Our target is a recombinase family protein from unclassified Sporosarcina, and the sequence we have may be just one domain of it. Recombinases are enzymes that cut and rejoin DNA.

Target sequence: MVNGRDEIIGISYGKYSVRHKQVVSRHQETIDNHAKKQGILILKRYLDISSPHYAESRPQLNMMLRDVQSMKPPVDHLLIYSSCRILRDTESNVRTILEILNYVNTVVLVTEQVTYTADDFKWLATSLIRPGLGAGF

The binder is a minibinder, a small helical protein, and this is where it starts.

Starting binder: MDIFDELKEMLKKADNKDLIKIVEKIRDLIKKGKLTLREFWELYQEFLDELEGSDIDDEKEEELEILASQAFFEFQKKMREKDKQKNQ

This is the structural model for those sequences.
């Protein structure tokens, strides 16, 4: 399924403050252009925009976790504009990302122009969140 | 060290001494071989927090974020490579 002529499946995730809401469409366009060049079909785009009252709430990240568990075909790529968008979060939210990585094959960091295997990205994220955010192991 | 030079040049044009100090601290610690991945991450977080609070315009702010991310990523790859070699 993932190999051969079958579609290569991606999802994207972005997290932004209300202050930076104006960059969202340009960042998503950058992700979409990258996916197009790589032959990746973005099946769903998840976007969390934080407000001062609910700064830690990530309803779309939680939806993404639920979705990847049942997606068919399985997700090949999680596309993110940059690593700082996803790793600059609370420990709880980063651990949700770690759970999502059990269901995707790679993480694509578009601005860094690099693709991690899910395992290598887990190593990075785990190195940064223990104990508490970024406390190493 | 082209990334750190680029960061410093852009920050000098913006006249932001606090951001320049963070960049120089990271570079100095790398040269001395004293910087761990977590320490880089913490200084990188400090850089991003200071950048968010600065009066640097949005276009330059994003360029600086991208360069800083690339610097962190380059360092992370080197640390991951060393970790893989130790476990072989």
């Amino acid at each position: 399924m993932v190999n051969g002529r079958d579609e290569i499946i991606g999802i994207s995730y972005g997290k932004y403050s209300v202050r930076h809401k104006q960059v969202v469409s340009r960042h998503q366009e950058t992700i979409d252009n990258h996916a197009k060049k790589q032959g990746i079909l973005i099946l769903k785009r998840y976007l969390d925009i934080s407000s001062p009252h609910y700064a830690e709430s990530r309803p779309q990240l939680n939806m993404m976790l639920r979705d990847v568990q049942s997606m068919k075909p399985p997700v090949d790529h999680l596309l993110i504009y940059s690593s700082c968008r996803i790793l600059r979060d609370t420990e709880s939210n980063v651990r949700t990302i770690l759970e999502i990585l059990n269901y995707v094959n790679t993480v694509v960091l578009v601005t860094e122009q690099v693709t991690y295997t899910a395992d290598d990205f887990k190593w990075l994220a785990t190195s940064l969140i223990r104990p508490g955010l970024g406390a190493g192991f | 060290m082209d990334i750190f030079d680029e960061l410093k040049e852009m920050l000098k044009k913006a006249d932001n001494k606090d951001l320049i100090k963070i960049v120089e601290k990271i570079r100095d610690l790398i040269k001395k071989g004293k910087l761990t991945l977590r320490e880089f991450w913490e200084l990188y977080q400090e850089f991003l927090d200071e950048l968010e609070g600065s009066d640097i315009d949005d276009e330059k702010e994003e360029e600086l974020e991208i360069l800083a991310s690339q610097a962190f990523f380059e360092f992370q790859k080197k640390m991951r490579e060393k970790d893989k070699q130790k476990n072989q």

Now the site. On the target, Leu87, Trp123, Leu124 and Leu128 offer greasy surface, and Tyr116 adds an aromatic ring with a polar edge. Around them sit positive charges at Arg19, Arg26, Arg85 and Arg88, and negative ones at Glu112 and Asp120. The binder meets all this with its third and fourth helices. Its Trp41 covers Leu87 and Leu128, its Asp49 pairs with Arg88, and its Arg80 pairs with Asp120.

Every structure and every binding effect here is a computed prediction, not a measurement. Each round mutates the running best, and I'll tell you what carries forward.

Let's talk about E61M and I66D, both on helix 4. Glu61 has no steady contact with the target, and Ile66 only grazes the target's Tyr81. Together, the mutations are predicted to help binding, so both carry forward. Met61 now packs on target Arg19 and His20, while Asp66 still only grazes Tyr81. A likely reason is the nonpolar contact Met61 adds, though the pair isn't separated.

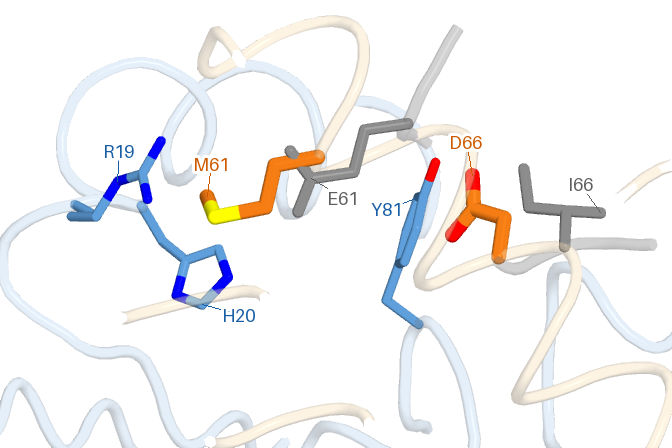
Close-up of E61M and I66D, with old side chains in gray, new ones in orange, and target residues Arg19, His20 and Tyr81 in blue. Throughout, dashed lines are the polar contacts of just the one model drawn; the discussion ignores those that don't recur across predictions.

The next round's mutations are Q76M and D83E, further along helix 4. Gln76 hydrogen-bonds to target Tyr116 and packs on it and Leu124; Asp83 hydrogen-bonds to and packs on Trp123. Predicted binding call: weakened relative to the running best, which stays put. Glu83 keeps its contacts. Met76 still packs on Tyr116 and Leu124, and reaches Trp123, but the hydrogen bond is gone. Methionine's poor hydrogen bonding may be the cost.

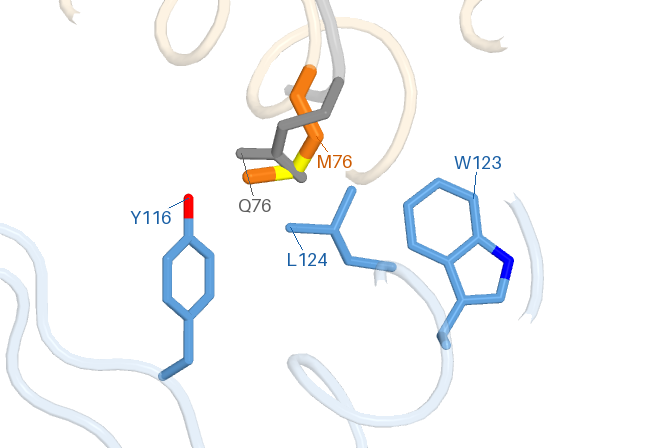
Close-up of Q76M beside target residues Tyr116, Trp123 and Leu124.

Now R80K and K86E. Arg80 forms a salt bridge with target Asp120 and packs on Trp123, while Lys86 just brushes Phe137. In the prediction, this pair is unfavorable for binding, and it is dropped. Yet Lys80 keeps both the salt bridge and the packing. Glu86 has no steady contact, and binder Ser69 loses a hydrogen bond to Glu112. These contacts don't clearly explain the result.

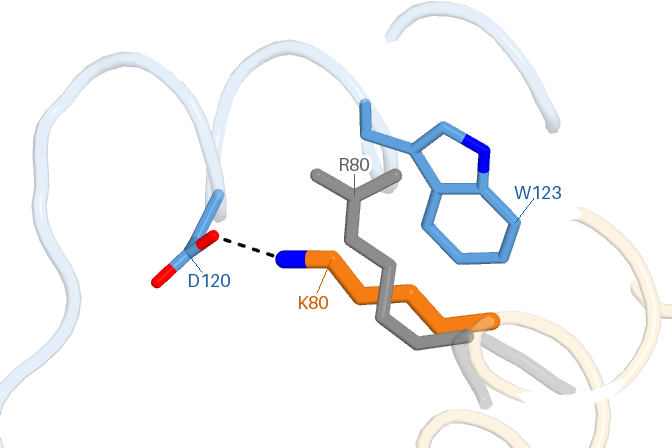
Close-up of R80K beside target residues Asp120 and Trp123.

On to helix 3, with R38M, W41Y and Q45Y. Arg38 pairs with target Glu91 and packs on Leu128 and Pro131. Trp41 packs on Arg88, Asp89, Val94 and Leu128. Gln45 packs on Arg88 and hydrogen-bonds to the backbone of Asp89. The trio likely disfavors complex formation, with a large predicted loss, so the running best stands. Met38 can't keep the charge pair. Tyr41 hydrogen-bonds to the backbone of Leu87 and Arg88 but no longer packs on Asp89 or Val94, and Tyr45 keeps only its packing. Lost charge and a smaller ring at position 41 may both contribute.

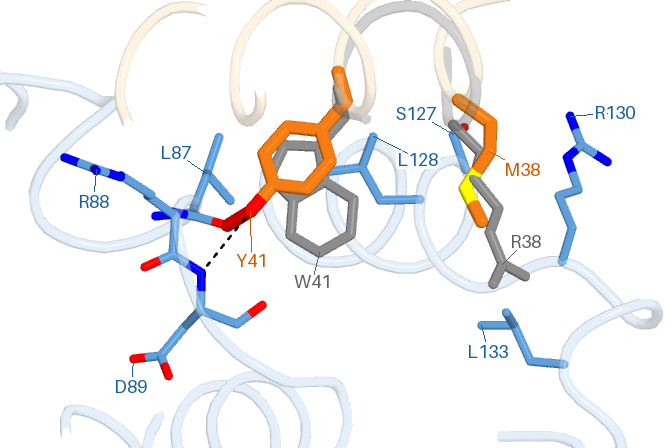
Close-up of W41Y and R38M beside target residues Leu87, Arg88, Asp89, Ser127, Leu128, Arg130 and Leu133.

Here's a leucine round: W41L, Q76L and D83L. You've met all three old residues: Trp41 on the greasy patch, Gln76 at Tyr116, Asp83 at Trp123. Versus the running best, the triple mutant is predicted to bind far worse, and it is set aside. The model doesn't settle on a reliable placement, so there are no new contacts to read. Leucine offers neither tryptophan's broad ring nor the polar groups of the other two, which plausibly hurts.

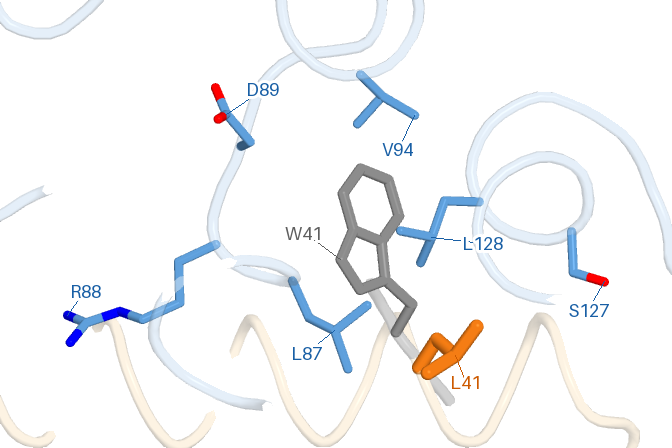
Close-up of W41L beside target residues Leu87, Arg88, Asp89, Val94, Ser127 and Leu128.

Next come L48V, F72L and K86I. Leu48 packs on target Arg88, Phe72 packs on Leu124 and Leu128, and Lys86 is still at the fringe near Phe137. Flag on this set: possible affinity loss, and a large one by prediction. We keep the running best. Again the predicted complex is too uncertain to interpret contact by contact. Losing the aromatic ring at 72 is one plausible contributor.

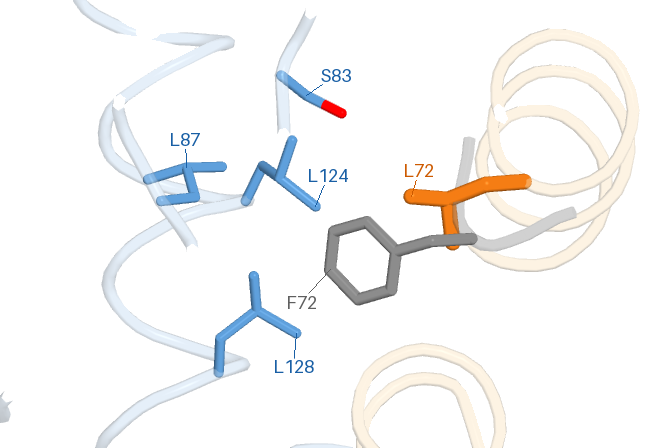
Close-up of F72L beside target residues Ser83, Leu87, Leu124 and Leu128.

Let's talk about L48W and Q76W, two tryptophans going in where Leu48 meets Arg88 and Gln76 meets Tyr116 and Leu124. The prediction says they hurt binding to the target, so neither is kept. Trp48 packs on Cys84 as well as Arg88, but Trp76 touches only Leu124. Binder Met61 also loses its packing on Arg19. The missing polar contact with Tyr116 may matter here too.

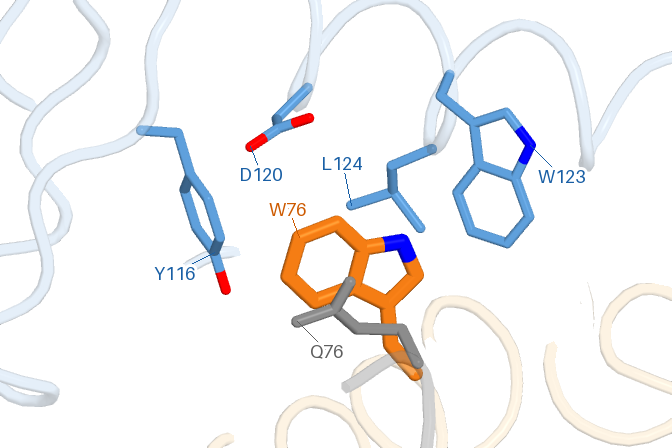
Close-up of Q76W beside target residues Tyr116, Asp120, Trp123 and Leu124.

This round's mutations are L51Q and D58P, near the turn between the two helices. Leu51 hydrogen-bonds to target Arg19 through its backbone, and Asp58 forms a salt bridge with the same arginine. Predicted binding call: strongly weakened relative to the running best, which doesn't change. Gln51 merely grazes Arg19, and Pro58 packs on Gln22 instead. Proline has no charge to offer Arg19, a likely part of the loss.

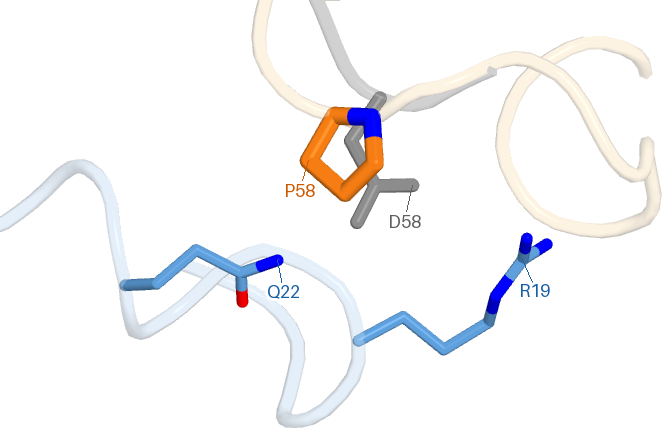
Close-up of D58P beside target residues Arg19 and Gln22.

We stay nearby for L51A and I56L. Leu51 and Ile56 both reach Arg19 with backbone hydrogen bonds. The pair is predicted to be unfavorable for binding, and it goes no further. Ala51 and Leu56 have no steady target contact, and the bonds to Arg19 from Glu52, Ser54 and Asp58 vanish too. Since much of that is backbone contact, this stretch may simply sit differently against the target.

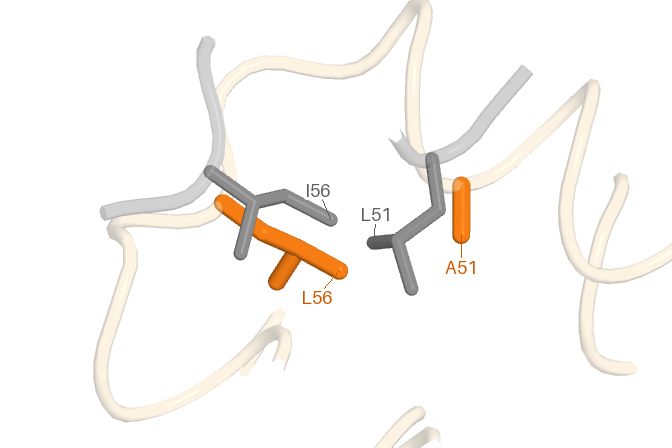
Close-up of L51A and I56L, with no target residue close enough to be drawn.

Now Y44H, E62F and K86Y. Tyr44 lightly touches target Ser83, Cys84 and Leu87. Glu62 pairs with Arg26, hydrogen-bonds to His27 and packs on Val23. Lys86 remains peripheral. This trio likely favors complex formation, according to the prediction, and all three mutations carry forward. His44 packs on Cys84, Phe62 packs on His20, Gln22 and Val23, and Tyr86 has no steady contact. Phe62's aromatic, nonpolar surface may repay the lost charge pair, but nothing here isolates it.

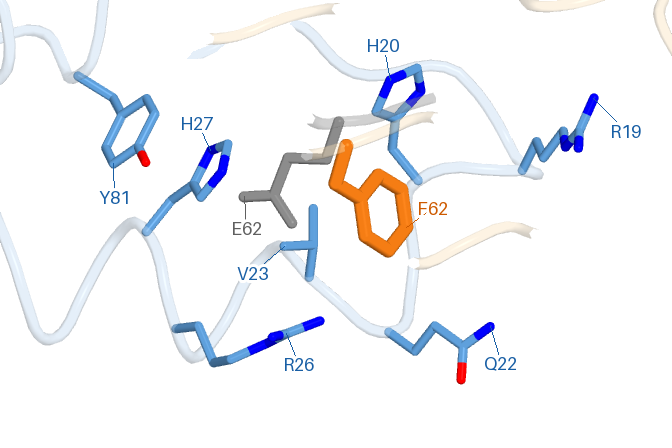
Close-up of E62F beside target residues Arg19, His20, Gln22, Val23, Arg26, His27 and Tyr81.

The next set is R38H, E59F and S69K. Arg38 packs along target residues Leu128 to Pro131, Glu59 pairs with Arg26, and Ser69 lightly touches Ser82, Cys84 and Glu112. Versus the running best, this set is predicted to bind far worse, so it is discarded. No trustworthy arrangement emerges to show new contacts. Phenylalanine can't replace Glu59's negative charge opposite Arg26, which may be part of it.

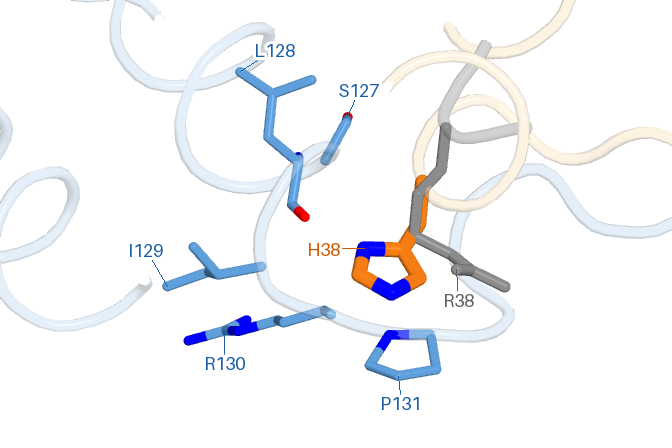
Close-up of R38H beside target residues Ser127, Leu128, Ile129, Arg130 and Pro131.

Back to the turn, with L51W and D58W. Leu51 now only grazes Arg19, while Asp58 pairs with that arginine and hydrogen-bonds to Gln22. Flag on this pair: possible affinity loss, predicted to be large. The running best holds. The modelled pose is unreliable, so new contacts can't be named. Tryptophan carries no charge to pair with Arg19, a reasonable suspect.

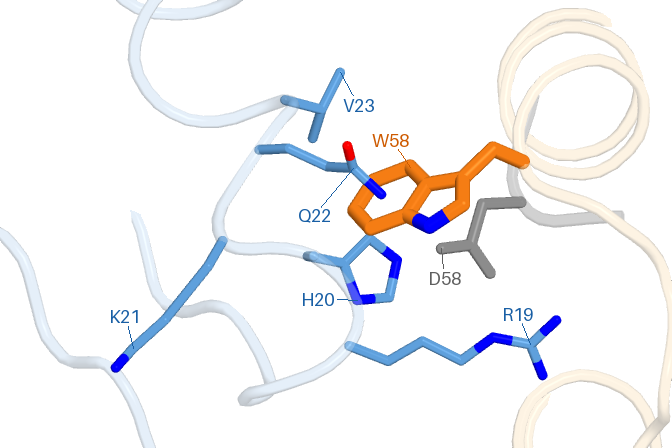
Close-up of D58W, laid onto the earlier design's pose, beside target residues Arg19, His20, Lys21, Gln22 and Val23.

Let's talk about M61Q and F72L. Met61 packs on target Arg19 and His20, and Phe72 packs on Leu128. Together they are predicted to hurt binding badly, and we keep what we had. The model gives no dependable view of the new side chains. Both changes remove nonpolar or aromatic surface from a packed spot, which may explain the drop, but we can't divide the blame.

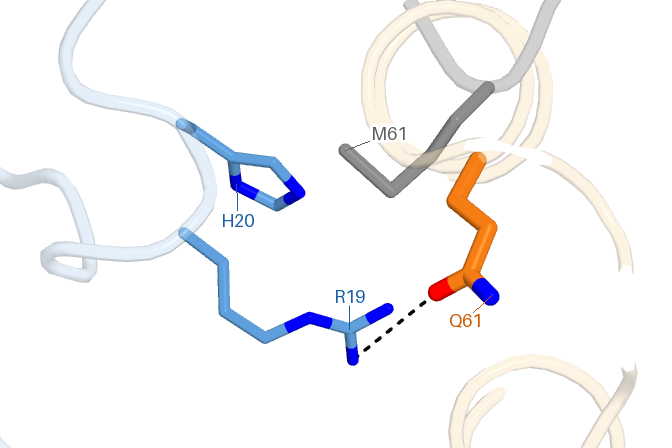
Close-up of M61Q beside target residues Arg19 and His20.

The mutations now are Q45S and F73V, both to smaller side chains. Gln45 hydrogen-bonds to and packs on target Arg88; Phe73 packs on Glu112 and Val114. Predicted binding call: improved relative to the running best, and both carry forward. Ser45 barely meets Arg88, while Val73 keeps Phe73's contacts. Elsewhere, Phe72 gains packing on Leu124 and Glu65 pairs with Arg85. Perhaps the smaller side chains let their neighbors settle better.

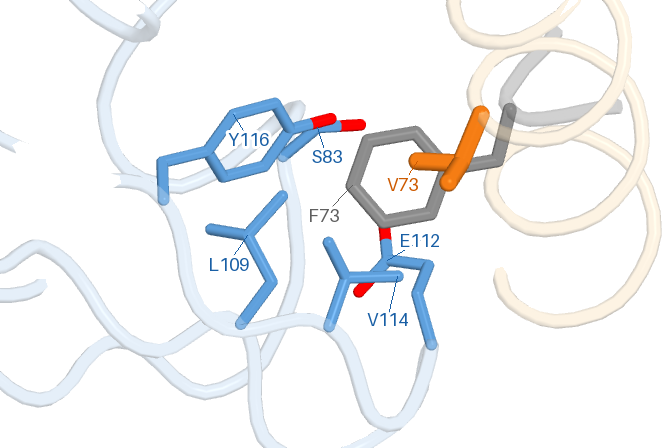
Close-up of F73V beside target residues Ser83, Leu109, Glu112, Val114 and Tyr116.

Consider I56V, D58I and M79Q. Ile56 gives Arg19 a backbone hydrogen bond, Asp58 holds its salt bridge to Arg19 and its bond to Gln22, and Met79 grazes Trp123. The trio is predicted to be strongly unfavorable for binding, and none of it is kept. Ile58 packs on His20, Gln22 and Val23, but Val56 and Gln79 have no steady contact. The greasy contacts at 58 apparently don't make up for the lost charge pair.

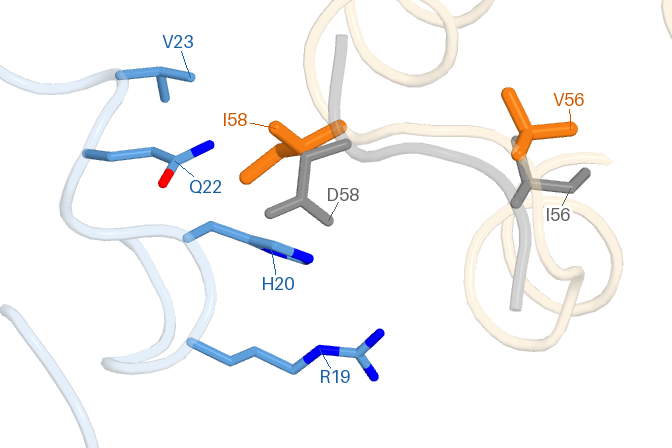
Close-up of D58I and I56V beside target residues Arg19, His20, Gln22 and Val23.

Then F62D and R80F. Phe62 packs on His20, Gln22 and Val23, and Arg80 pairs with Asp120 and packs on Trp123. This pair likely disfavors complex formation, by prediction, so the running best remains. Asp62 pairs with Arg26 and hydrogen-bonds to His27, while Phe80 packs on Tyr116, Asp120 and Trp123. Phenylalanine can't replace Arg80's charge opposite Asp120, one likely cost.

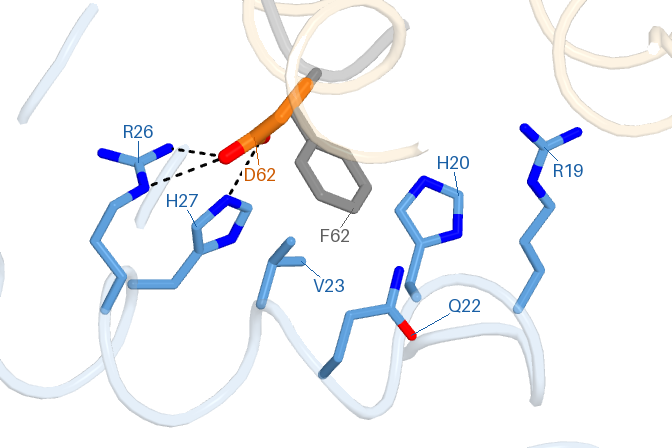
Close-up of F62D beside target residues Arg19, His20, Gln22, Val23, Arg26 and His27.

So the overall best is the design carrying E61M, I66D, Y44H, E62F, K86Y, Q45S and F73V. It is predicted to bind far better than the start, with a confidently modelled interface.

Best design: MDIFDELKEMLKKADNKDLIKIVEKIRDLIKKGKLTLREFWELHSEFLDELEGSDIDDEKMFELEDLASQAFVEFQKKMREKDKQYNQ

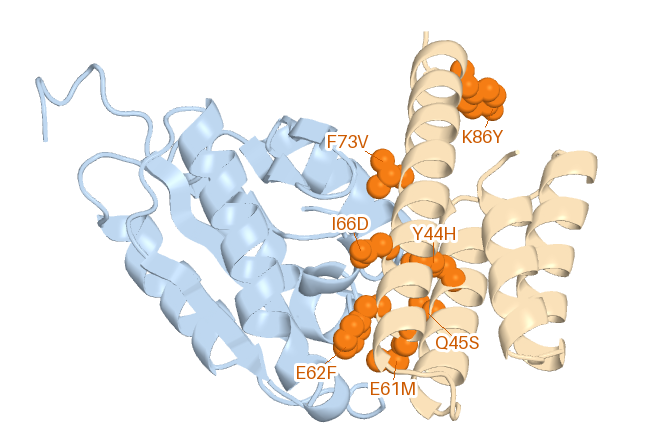
The whole final complex, with the target in pale blue, the binder in pale orange, and the side chains that differ from the start as orange spheres.

What does this target want from a binder? The predictions favor a broad aromatic at 41 and at 72, over the target's Leu87, Leu124 and Leu128. They favor nonpolar Met61 and Phe62 beside His20, and a compact Val73 near Glu112 and Val114.

Charge matters around that core. Keep an acid at 58 for Arg19: proline, tryptophan and isoleucine all appear in sets with large predicted losses. Glu59 opposite Arg26 and Arg38 near Leu128 also look worth keeping. Keep Arg80 for Asp120, remembering that lysine held the salt bridge and its round still lost. Keep Gln76 for Tyr116, since methionine, leucine and tryptophan all came with losses.

Avoid disturbing Leu51 and Ile56, where every replacement tried sat in a losing round, and be wary of bulk at 45, where serine fared better than tyrosine. Most of these mutations traveled in company, so treat each position as a strong hint, not a proven cause.